The target was a YCII-related domain-containing protein from Actinomycetes.

Target sequence: MYLAVTAYRNGQLPPQPAVEEHWCYLDARYAERRLLCSGPQRAGTGGVLVVRAEDEESARALLDGDPLVRDGHVSYTLTAFRATRAADRAWVDP

Starting nanobody, numbered sequentially along the chain: QVQLQESGGGLVQAGGSLRLSCAASGRGDIILSMGWYRQAPGKERELVATIVYGFLIYYADSVRGRFTIARDNAKNTVYLQMNSLNPEDTAVYYCNAIIIPAGETLRKRYWGQGTQVTVSS

The two are predicted to dock like this:
């Protein structure tokens, strides 16, 4: 499992069409079961994603394919973790 | 079902002001964006203003500085304050929202029924 934290570059808002393209991208990743959850940070400075990936390279490929990352609107950090506890194991089991 | 309830349209003289409101029905829905589009006779529907995530605000160039969009997060209601109206602002104004309905995972786009705004010279 990977925790991705994104931040808007230079405090600039992404263009409205880029946000809609980003939502289309996420829809597909949820259908592939590669995202557990995601959303905007409450501070309004970026977003958070919980990613199902086998390794860091696969997690980075998912993030780098996001139109917001690809087009330079956000940067991100990744933290690898093992989900040893979950409210529903079906969310985190392979 | 998610429904959008619009109000606040009407007839106003040029230079006047109107305030539109739109409330999203349904509890437990996740609202990604709320905003306004407009359609003048013989023209295509165009974006006027939208709020994404409650803080990313976008305006069409033709209304920037005259219109203000705001959201009341507690009521799932968006407002459009329209100042310095001119006859070119005459259109049907449609509330629009992108929502993930309660118990669902995919986003859907919703439209209000529209409210007429008429600006006389």

All structures and binding outcomes described here were predicted by computation, and none was measured.

The first step introduced p.Leu106Phe in the nanobody's CDR3, where the leucine had touched target Asp27. Predicted affinity increased, and the variant replaced the starting design as the reference. Phe106 kept the Asp27 contact and also reached target Tyr30 and Ala31, although binder Phe55 lost touch with target Tyr8. The larger, flat side chain probably covered more of this helical surface than leucine could.

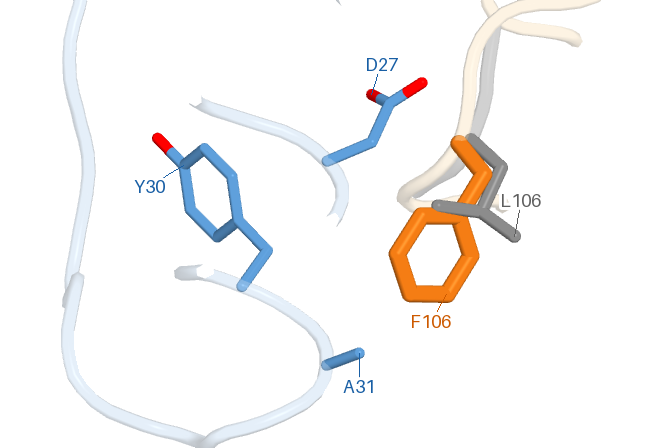
Close-up of p.Leu106Phe with target Asp27, Tyr30 and Ala31, showing the old side chain in gray, the new one in orange and target residues in blue. In every panel, a dashed line is a polar contact in that particular model; the discussion ignores those that don't recur across predictions.

The next substitution, p.Leu32Phe, replaced a CDR1 leucine that lay against target Trp23. It was predicted to destabilize the complex and was not retained. Phe32 still touched Trp23, but in CDR3, Thr105 lost target Tyr30 and Phe106 lost target Asp27 and Ala31. The extra bulk may have shifted the nanobody enough to loosen that loop.

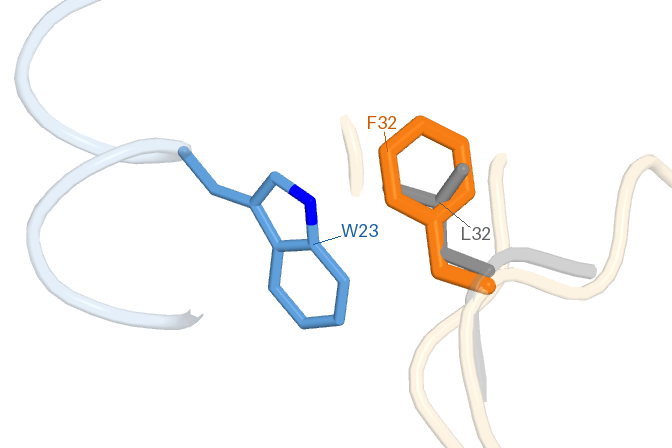
Close-up of p.Leu32Phe with target Trp23.

The third step combined p.Tyr53Phe in CDR2 with the reversion p.Phe106Leu. Tyr53 had hydrogen-bonded to target Trp23 and rested against both Trp23 and Pro40, while Phe106 had spanned target Asp27, Tyr30 and Ala31. Predicted affinity decreased sharply, and the reference stood. Phe53 kept the packing but lost the hydrogen bond, and Leu106 reached only Asp27. Binder Thr50 also replaced Leu47 against target Gln16. Both substitutions removed interactions, so the decline could not be assigned to either alone.

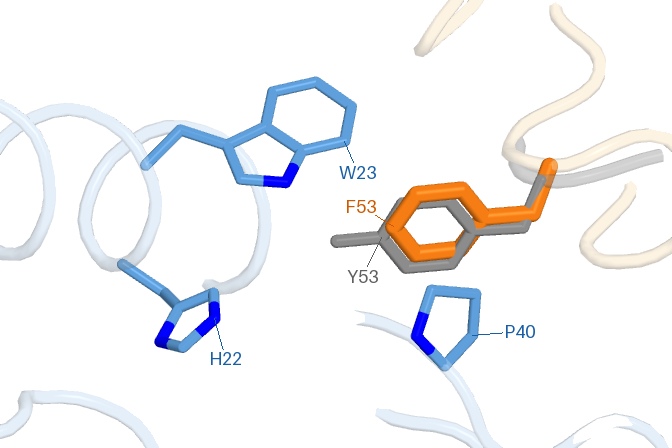
Close-up of p.Tyr53Phe with target His22, Trp23 and Pro40.

In CDR3, p.Arg107Phe removed an arginine that had lain along target Trp23 and Asp27 and formed a salt bridge with the latter. The substitution was predicted to stabilize the complex and joined Phe106 in the reference. Phe107 contacted target Trp23, Cys24 and Asp27, with a backbone hydrogen bond to Asp27. Further contacts appeared between binder Ser33 and target Trp23, binder Thr50 and target Gln16, and binder Ile98 and target Glu20. Aromatic packing and the backbone bond apparently outweighed the lost charge pair.

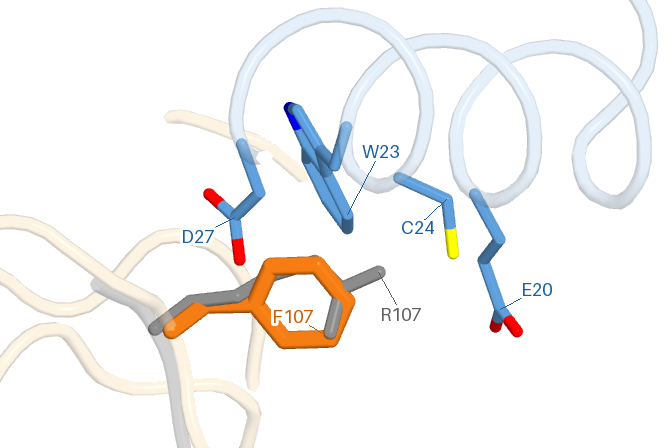
Close-up of p.Arg107Phe with target Glu20, Trp23, Cys24 and Asp27.

The fifth step, p.Arg109Met, replaced another CDR3 arginine, which had formed a salt bridge with target Glu20. A large decrease in predicted affinity followed, and Arg109 was kept. Met109 only grazed Glu20, and new contacts from binder Leu56 to target Tyr8 and binder Tyr58 to target Leu13 did not compensate. The neutral side chain probably left the glutamate without a needed charge partner.

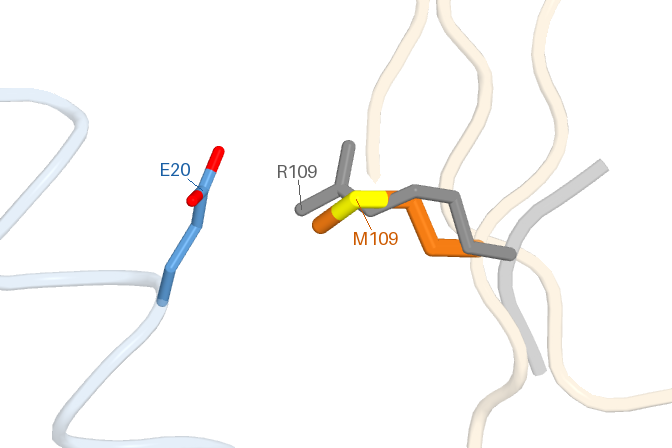
Close-up of p.Arg109Met with target Glu20.

With p.Phe106Trp, the binder ring facing target Asp27, Tyr30 and Ala31 was enlarged. This was predicted to destabilize the complex strongly, so the reference did not change. Trp106 touched the same residues and binder Leu56 gained target Tyr8, but the backbone hydrogen bond from binder Phe107 to Asp27 disappeared. The indole may have been too large to fit without displacing its neighbour, leaving phenylalanine the best size of those tried.

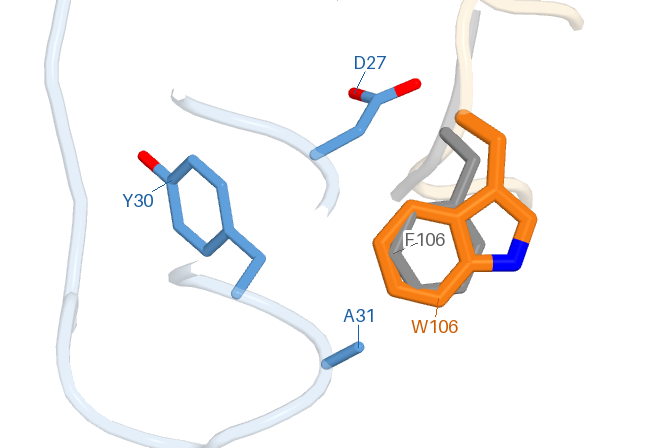
Close-up of p.Phe106Trp with target Asp27, Tyr30 and Ala31.

The seventh step made p.Tyr58His in CDR2. The tyrosine had hydrogen-bonded to the backbone of target Pro14 and contacted target Pro15 and Gln16. Predicted affinity was essentially unchanged, and the reference kept Tyr58. His58 made only marginal contact with Gln16, but binder Thr50 gained a hydrogen bond to that residue and binder Leu56 reached target Tyr8. These gains may have offset the loss, or the tyrosine's contacts may have contributed little.

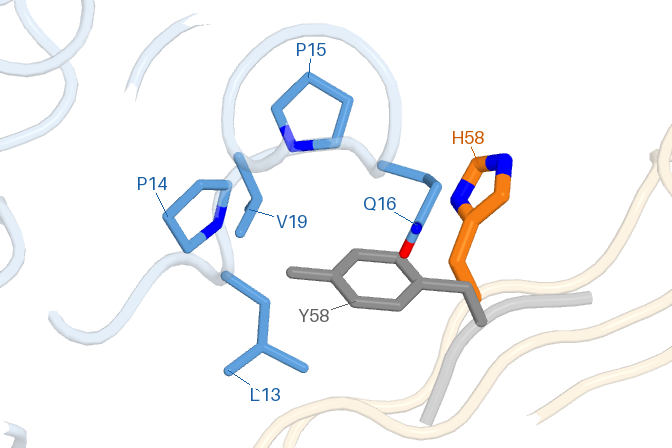
Close-up of p.Tyr58His with target Leu13, Pro14, Pro15, Gln16 and Val19.

The substitution p.Tyr53Gly removed the binder side chain that had hydrogen-bonded to target Trp23 and lain against Trp23 and Pro40. Predicted affinity decreased steeply, and the variant was dropped. The nanobody could not be placed reliably on the target, so no new contacts could be assigned. Glycine offers neither a ring nor a side-chain hydrogen bond and makes loops more flexible, any of which could have contributed.

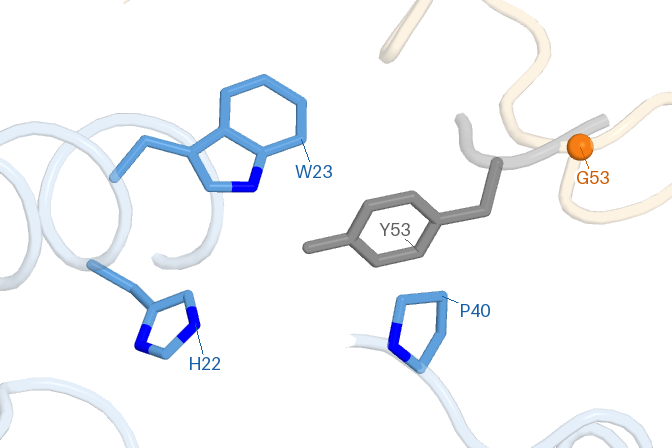
Close-up of p.Tyr53Gly with target His22, Trp23 and Pro40, the variant overlaid on the reference pose.

In the ninth step, p.Tyr53Asp put a short acidic side chain in place of the same tyrosine beside target Trp23 and Pro40. The complex was predicted to be destabilized, and Tyr53 stayed. Asp53 touched Pro40 but neither bonded to nor contacted Trp23. A small carboxylate was probably a poor replacement for an aromatic ring on this largely nonpolar surface.

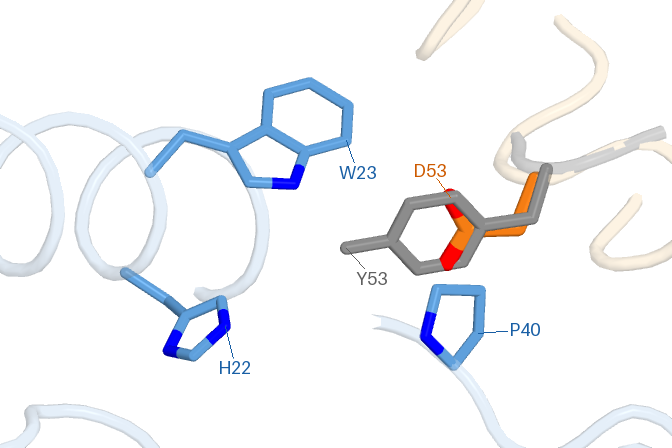
Close-up of p.Tyr53Asp with target His22, Trp23 and Pro40.

The tenth step paired p.Leu32Tyr in CDR1 with p.Thr50Ile in CDR2, whose original residues had touched target Trp23 and Gln16, respectively. Together they were predicted to destabilize the complex severely, and neither was carried forward. The prediction gave no dependable binding arrangement. Crowding by a ring at position 32 would agree with the second step, but the loss of a polar side chain beside Gln16 could also have mattered.

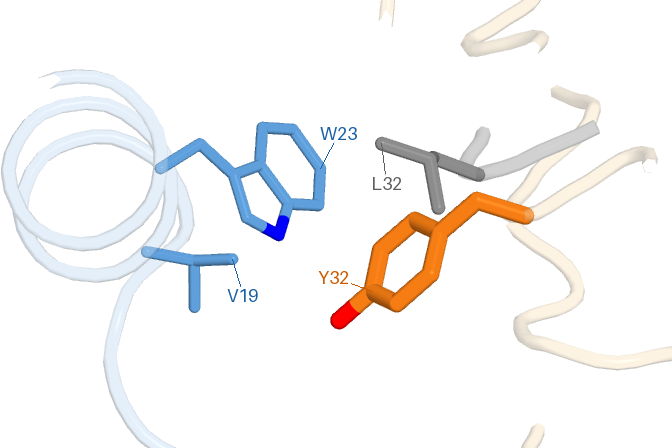
Close-up of p.Leu32Tyr with target Val19 and Trp23.

Next, p.Leu32Phe was tested alone on the reference that now carried Phe107, again replacing the leucine against target Trp23. Predicted affinity decreased greatly, and Leu32 was retained. This time the position of the nanobody was too uncertain for contacts to be read. With binder Phe107 also against Trp23, there may have been even less room for another ring.

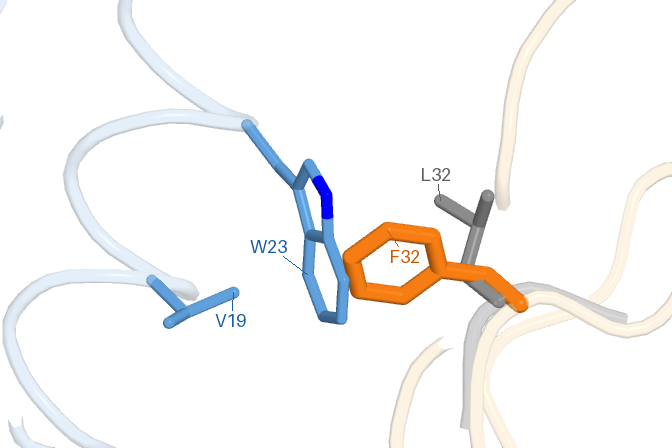
Close-up of p.Leu32Phe with target Val19 and Trp23, the variant superimposed on the reference pose.

The twelfth step, p.Tyr53Glu, placed a longer acidic residue where the binder tyrosine had engaged target Trp23 and Pro40. The predicted destabilization was large, and the reference was unaltered. Glu53 nevertheless kept a hydrogen bond to Trp23 and contact with both residues, so the contacts did not explain the result. Partly burying a charge may have been costly, although it was unclear why glutamate fared worse than aspartate.

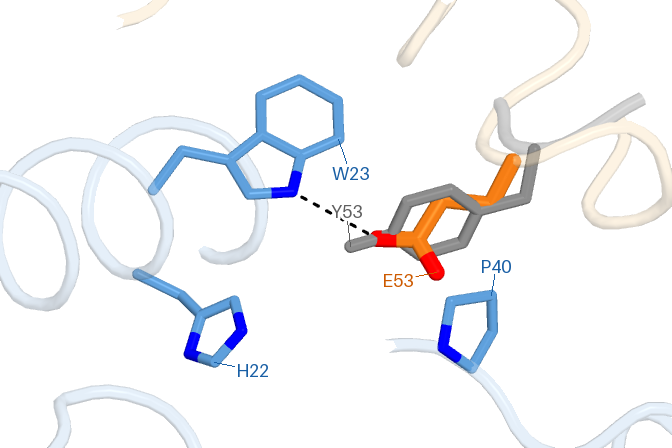
Close-up of p.Tyr53Glu with target His22, Trp23 and Pro40.

The following step joined p.Leu32Phe to p.Thr105Gln in CDR3. Leu32 had contacted target Trp23, and Thr105 had contacted target Tyr30. Predicted affinity decreased markedly, and both substitutions were discarded. No trustworthy pose emerged. Because p.Leu32Phe alone had behaved the same way on this reference, it was probably sufficient for the decline, and little could be learned about Gln105.

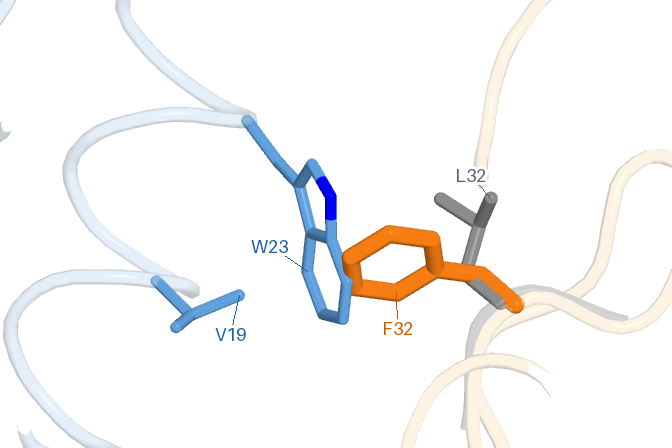
Close-up of p.Leu32Phe with target Val19 and Trp23, the variant placed on the reference pose.

The fourteenth step combined p.Leu56Ile in CDR2 with p.Ile98Val in CDR3. Leu56 had touched target Leu13, while Ile98 had touched target Glu20 and Trp23. The pair was predicted to stabilize the complex, and both entered the reference. Ile56 still met Leu13, and Val98 kept Trp23 but no longer reached Glu20. Binder Ser33 and Thr50 also lost their contacts with target Trp23 and Gln16. The contacts therefore did not account for the gain. A less strained fit was possible, but neither substitution was tested separately.

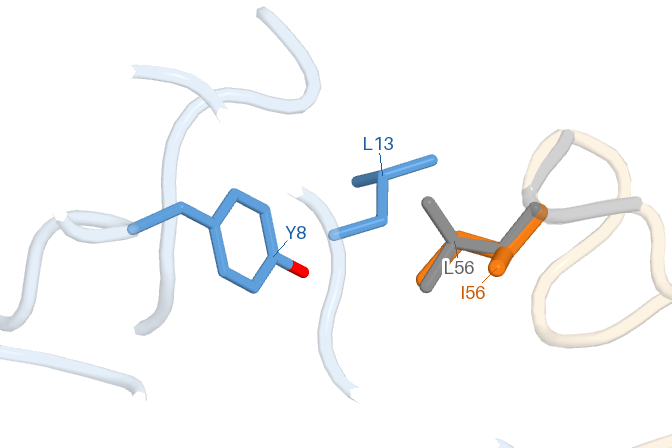
Close-up of p.Leu56Ile with target Tyr8 and Leu13.

In CDR2, p.Phe55Arg replaced a ring that had rested on target Gly44 with a flexible, positively charged side chain. There was a large decrease in predicted affinity, and Phe55 remained. The variant could not be docked with confidence. Glycine leaves the backbone exposed, and a flat nonpolar ring may have suited that surface better than a strongly hydrated arginine.

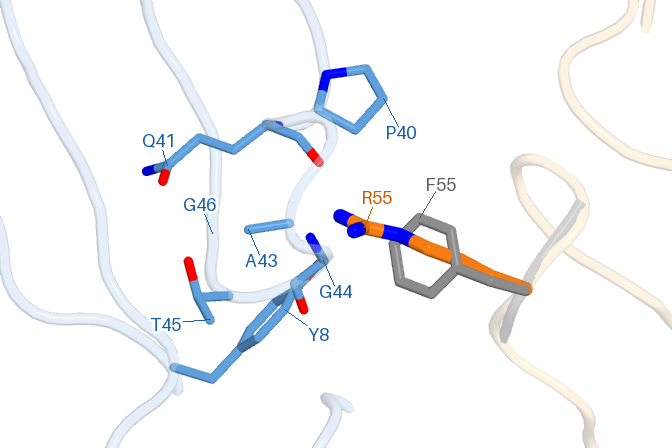
Close-up of p.Phe55Arg with target Tyr8, Pro40, Gln41, Ala43, Gly44, Thr45 and Gly46, the variant overlaid on the reference pose.

The sixteenth step, p.Arg109Lys, exchanged the binder arginine paired with target Glu20 for another basic residue. Predicted affinity stayed about the same, and the reference kept Arg109. Lys109 preserved the salt bridge. Taken with the methionine result, this suggested that the position depended on positive charge more than on the particular shape of arginine.

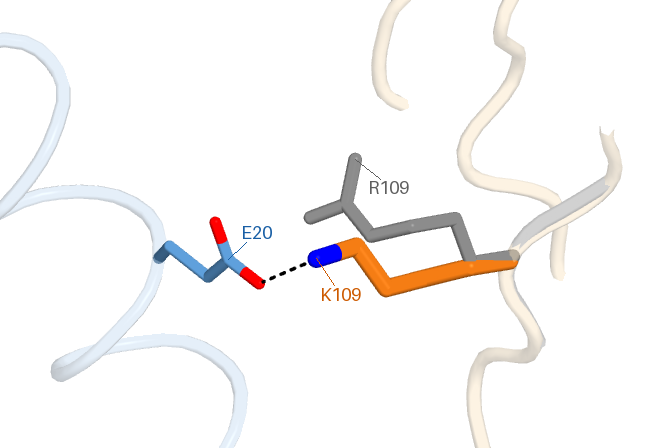
Close-up of p.Arg109Lys with target Glu20.

The next step introduced p.Tyr53Ile and p.Phe55Ser together in CDR2. Tyr53 had engaged target Trp23 and Pro40, and Phe55 had covered target Gly44. The combination was predicted to destabilize the complex greatly and was not adopted. Its binding orientation remained unresolved. Losing both rings probably removed much of this loop's packing surface, although their separate effects could not be distinguished.

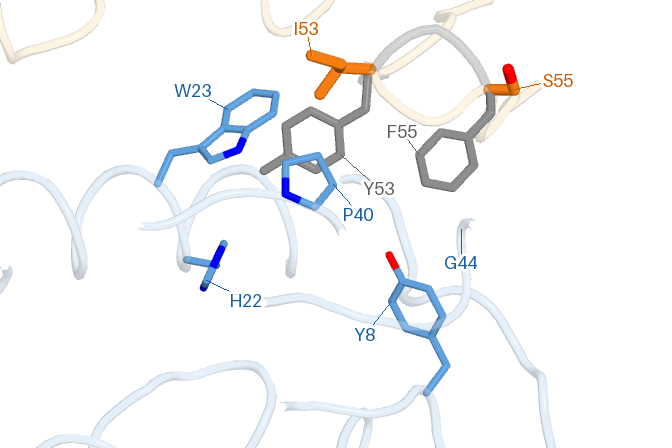
Close-up of p.Tyr53Ile and p.Phe55Ser with target Tyr8, His22, Trp23, Pro40 and Gly44, the variant superimposed on the reference pose.

In the eighteenth step, p.Tyr53Asp was applied to the reference containing Ile56 and Val98, once more removing the tyrosine that met target Trp23 and Pro40. Predicted affinity decreased, and the reference was retained. Asp53 again reached only Pro40, and a regained contact between binder Ser33 and Trp23 did not make up the difference. The agreement across both backgrounds supported a preference for tyrosine here.

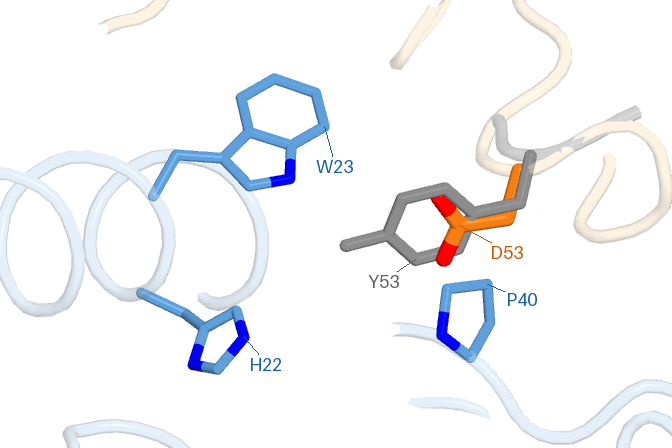
Close-up of p.Tyr53Asp with target His22, Trp23 and Pro40.

The best design overall came from the fourteenth step and carried p.Leu56Ile, p.Ile98Val, p.Leu106Phe and p.Arg107Phe. Its predicted affinity was greatly increased over that of the starting nanobody, and its interface was modelled with confidence.

Final sequence: QVQLQESGGGLVQAGGSLRLSCAASGRGDIILSMGWYRQAPGKERELVATIVYGFIIYYADSVRGRFTIARDNAKNTVYLQMNSLNPEDTAVYYCNAVIIPAGETFFKRYWGQGTQVTVSS

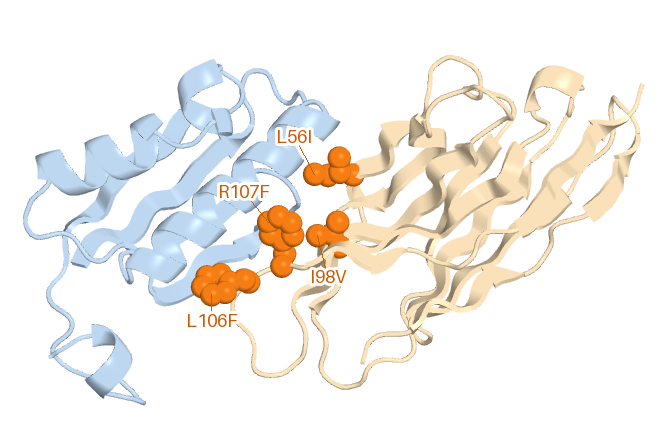
The whole final complex, with the target in pale blue, the nanobody in pale orange and side chains that differ from the start as orange spheres.

Overall, the predictions favored a binder that surrounded target Trp23 with closely fitted, mostly nonpolar side chains, supplied here by Leu32, Val52, Tyr53, Val98 and Phe107. Binder position 53 favored tyrosine, which combined a ring against target Trp23 and Pro40 with a hydrogen bond to Trp23. Along the target helix, phenylalanine was preferred at binder position 106, over Asp27, Tyr30 and Ala31, and at position 107, over Trp23, Cys24 and Asp27. Target Asp27 did not need a salt bridge, whereas target Glu20 favored arginine or lysine at binder position 109. Against the target's loops, the best design kept a ring at position 55 over Gly44 and an aliphatic residue at position 56 beside Leu13, while position 58 accepted tyrosine or histidine.

The predictions argued against aromatic bulk at binder position 32, glycine or acidic residues at 53, arginine at 55, tryptophan at 106 and loss of the positive charge at 109. They favored side chains matched to each site in size and charge over those that were simply larger or made more contacts.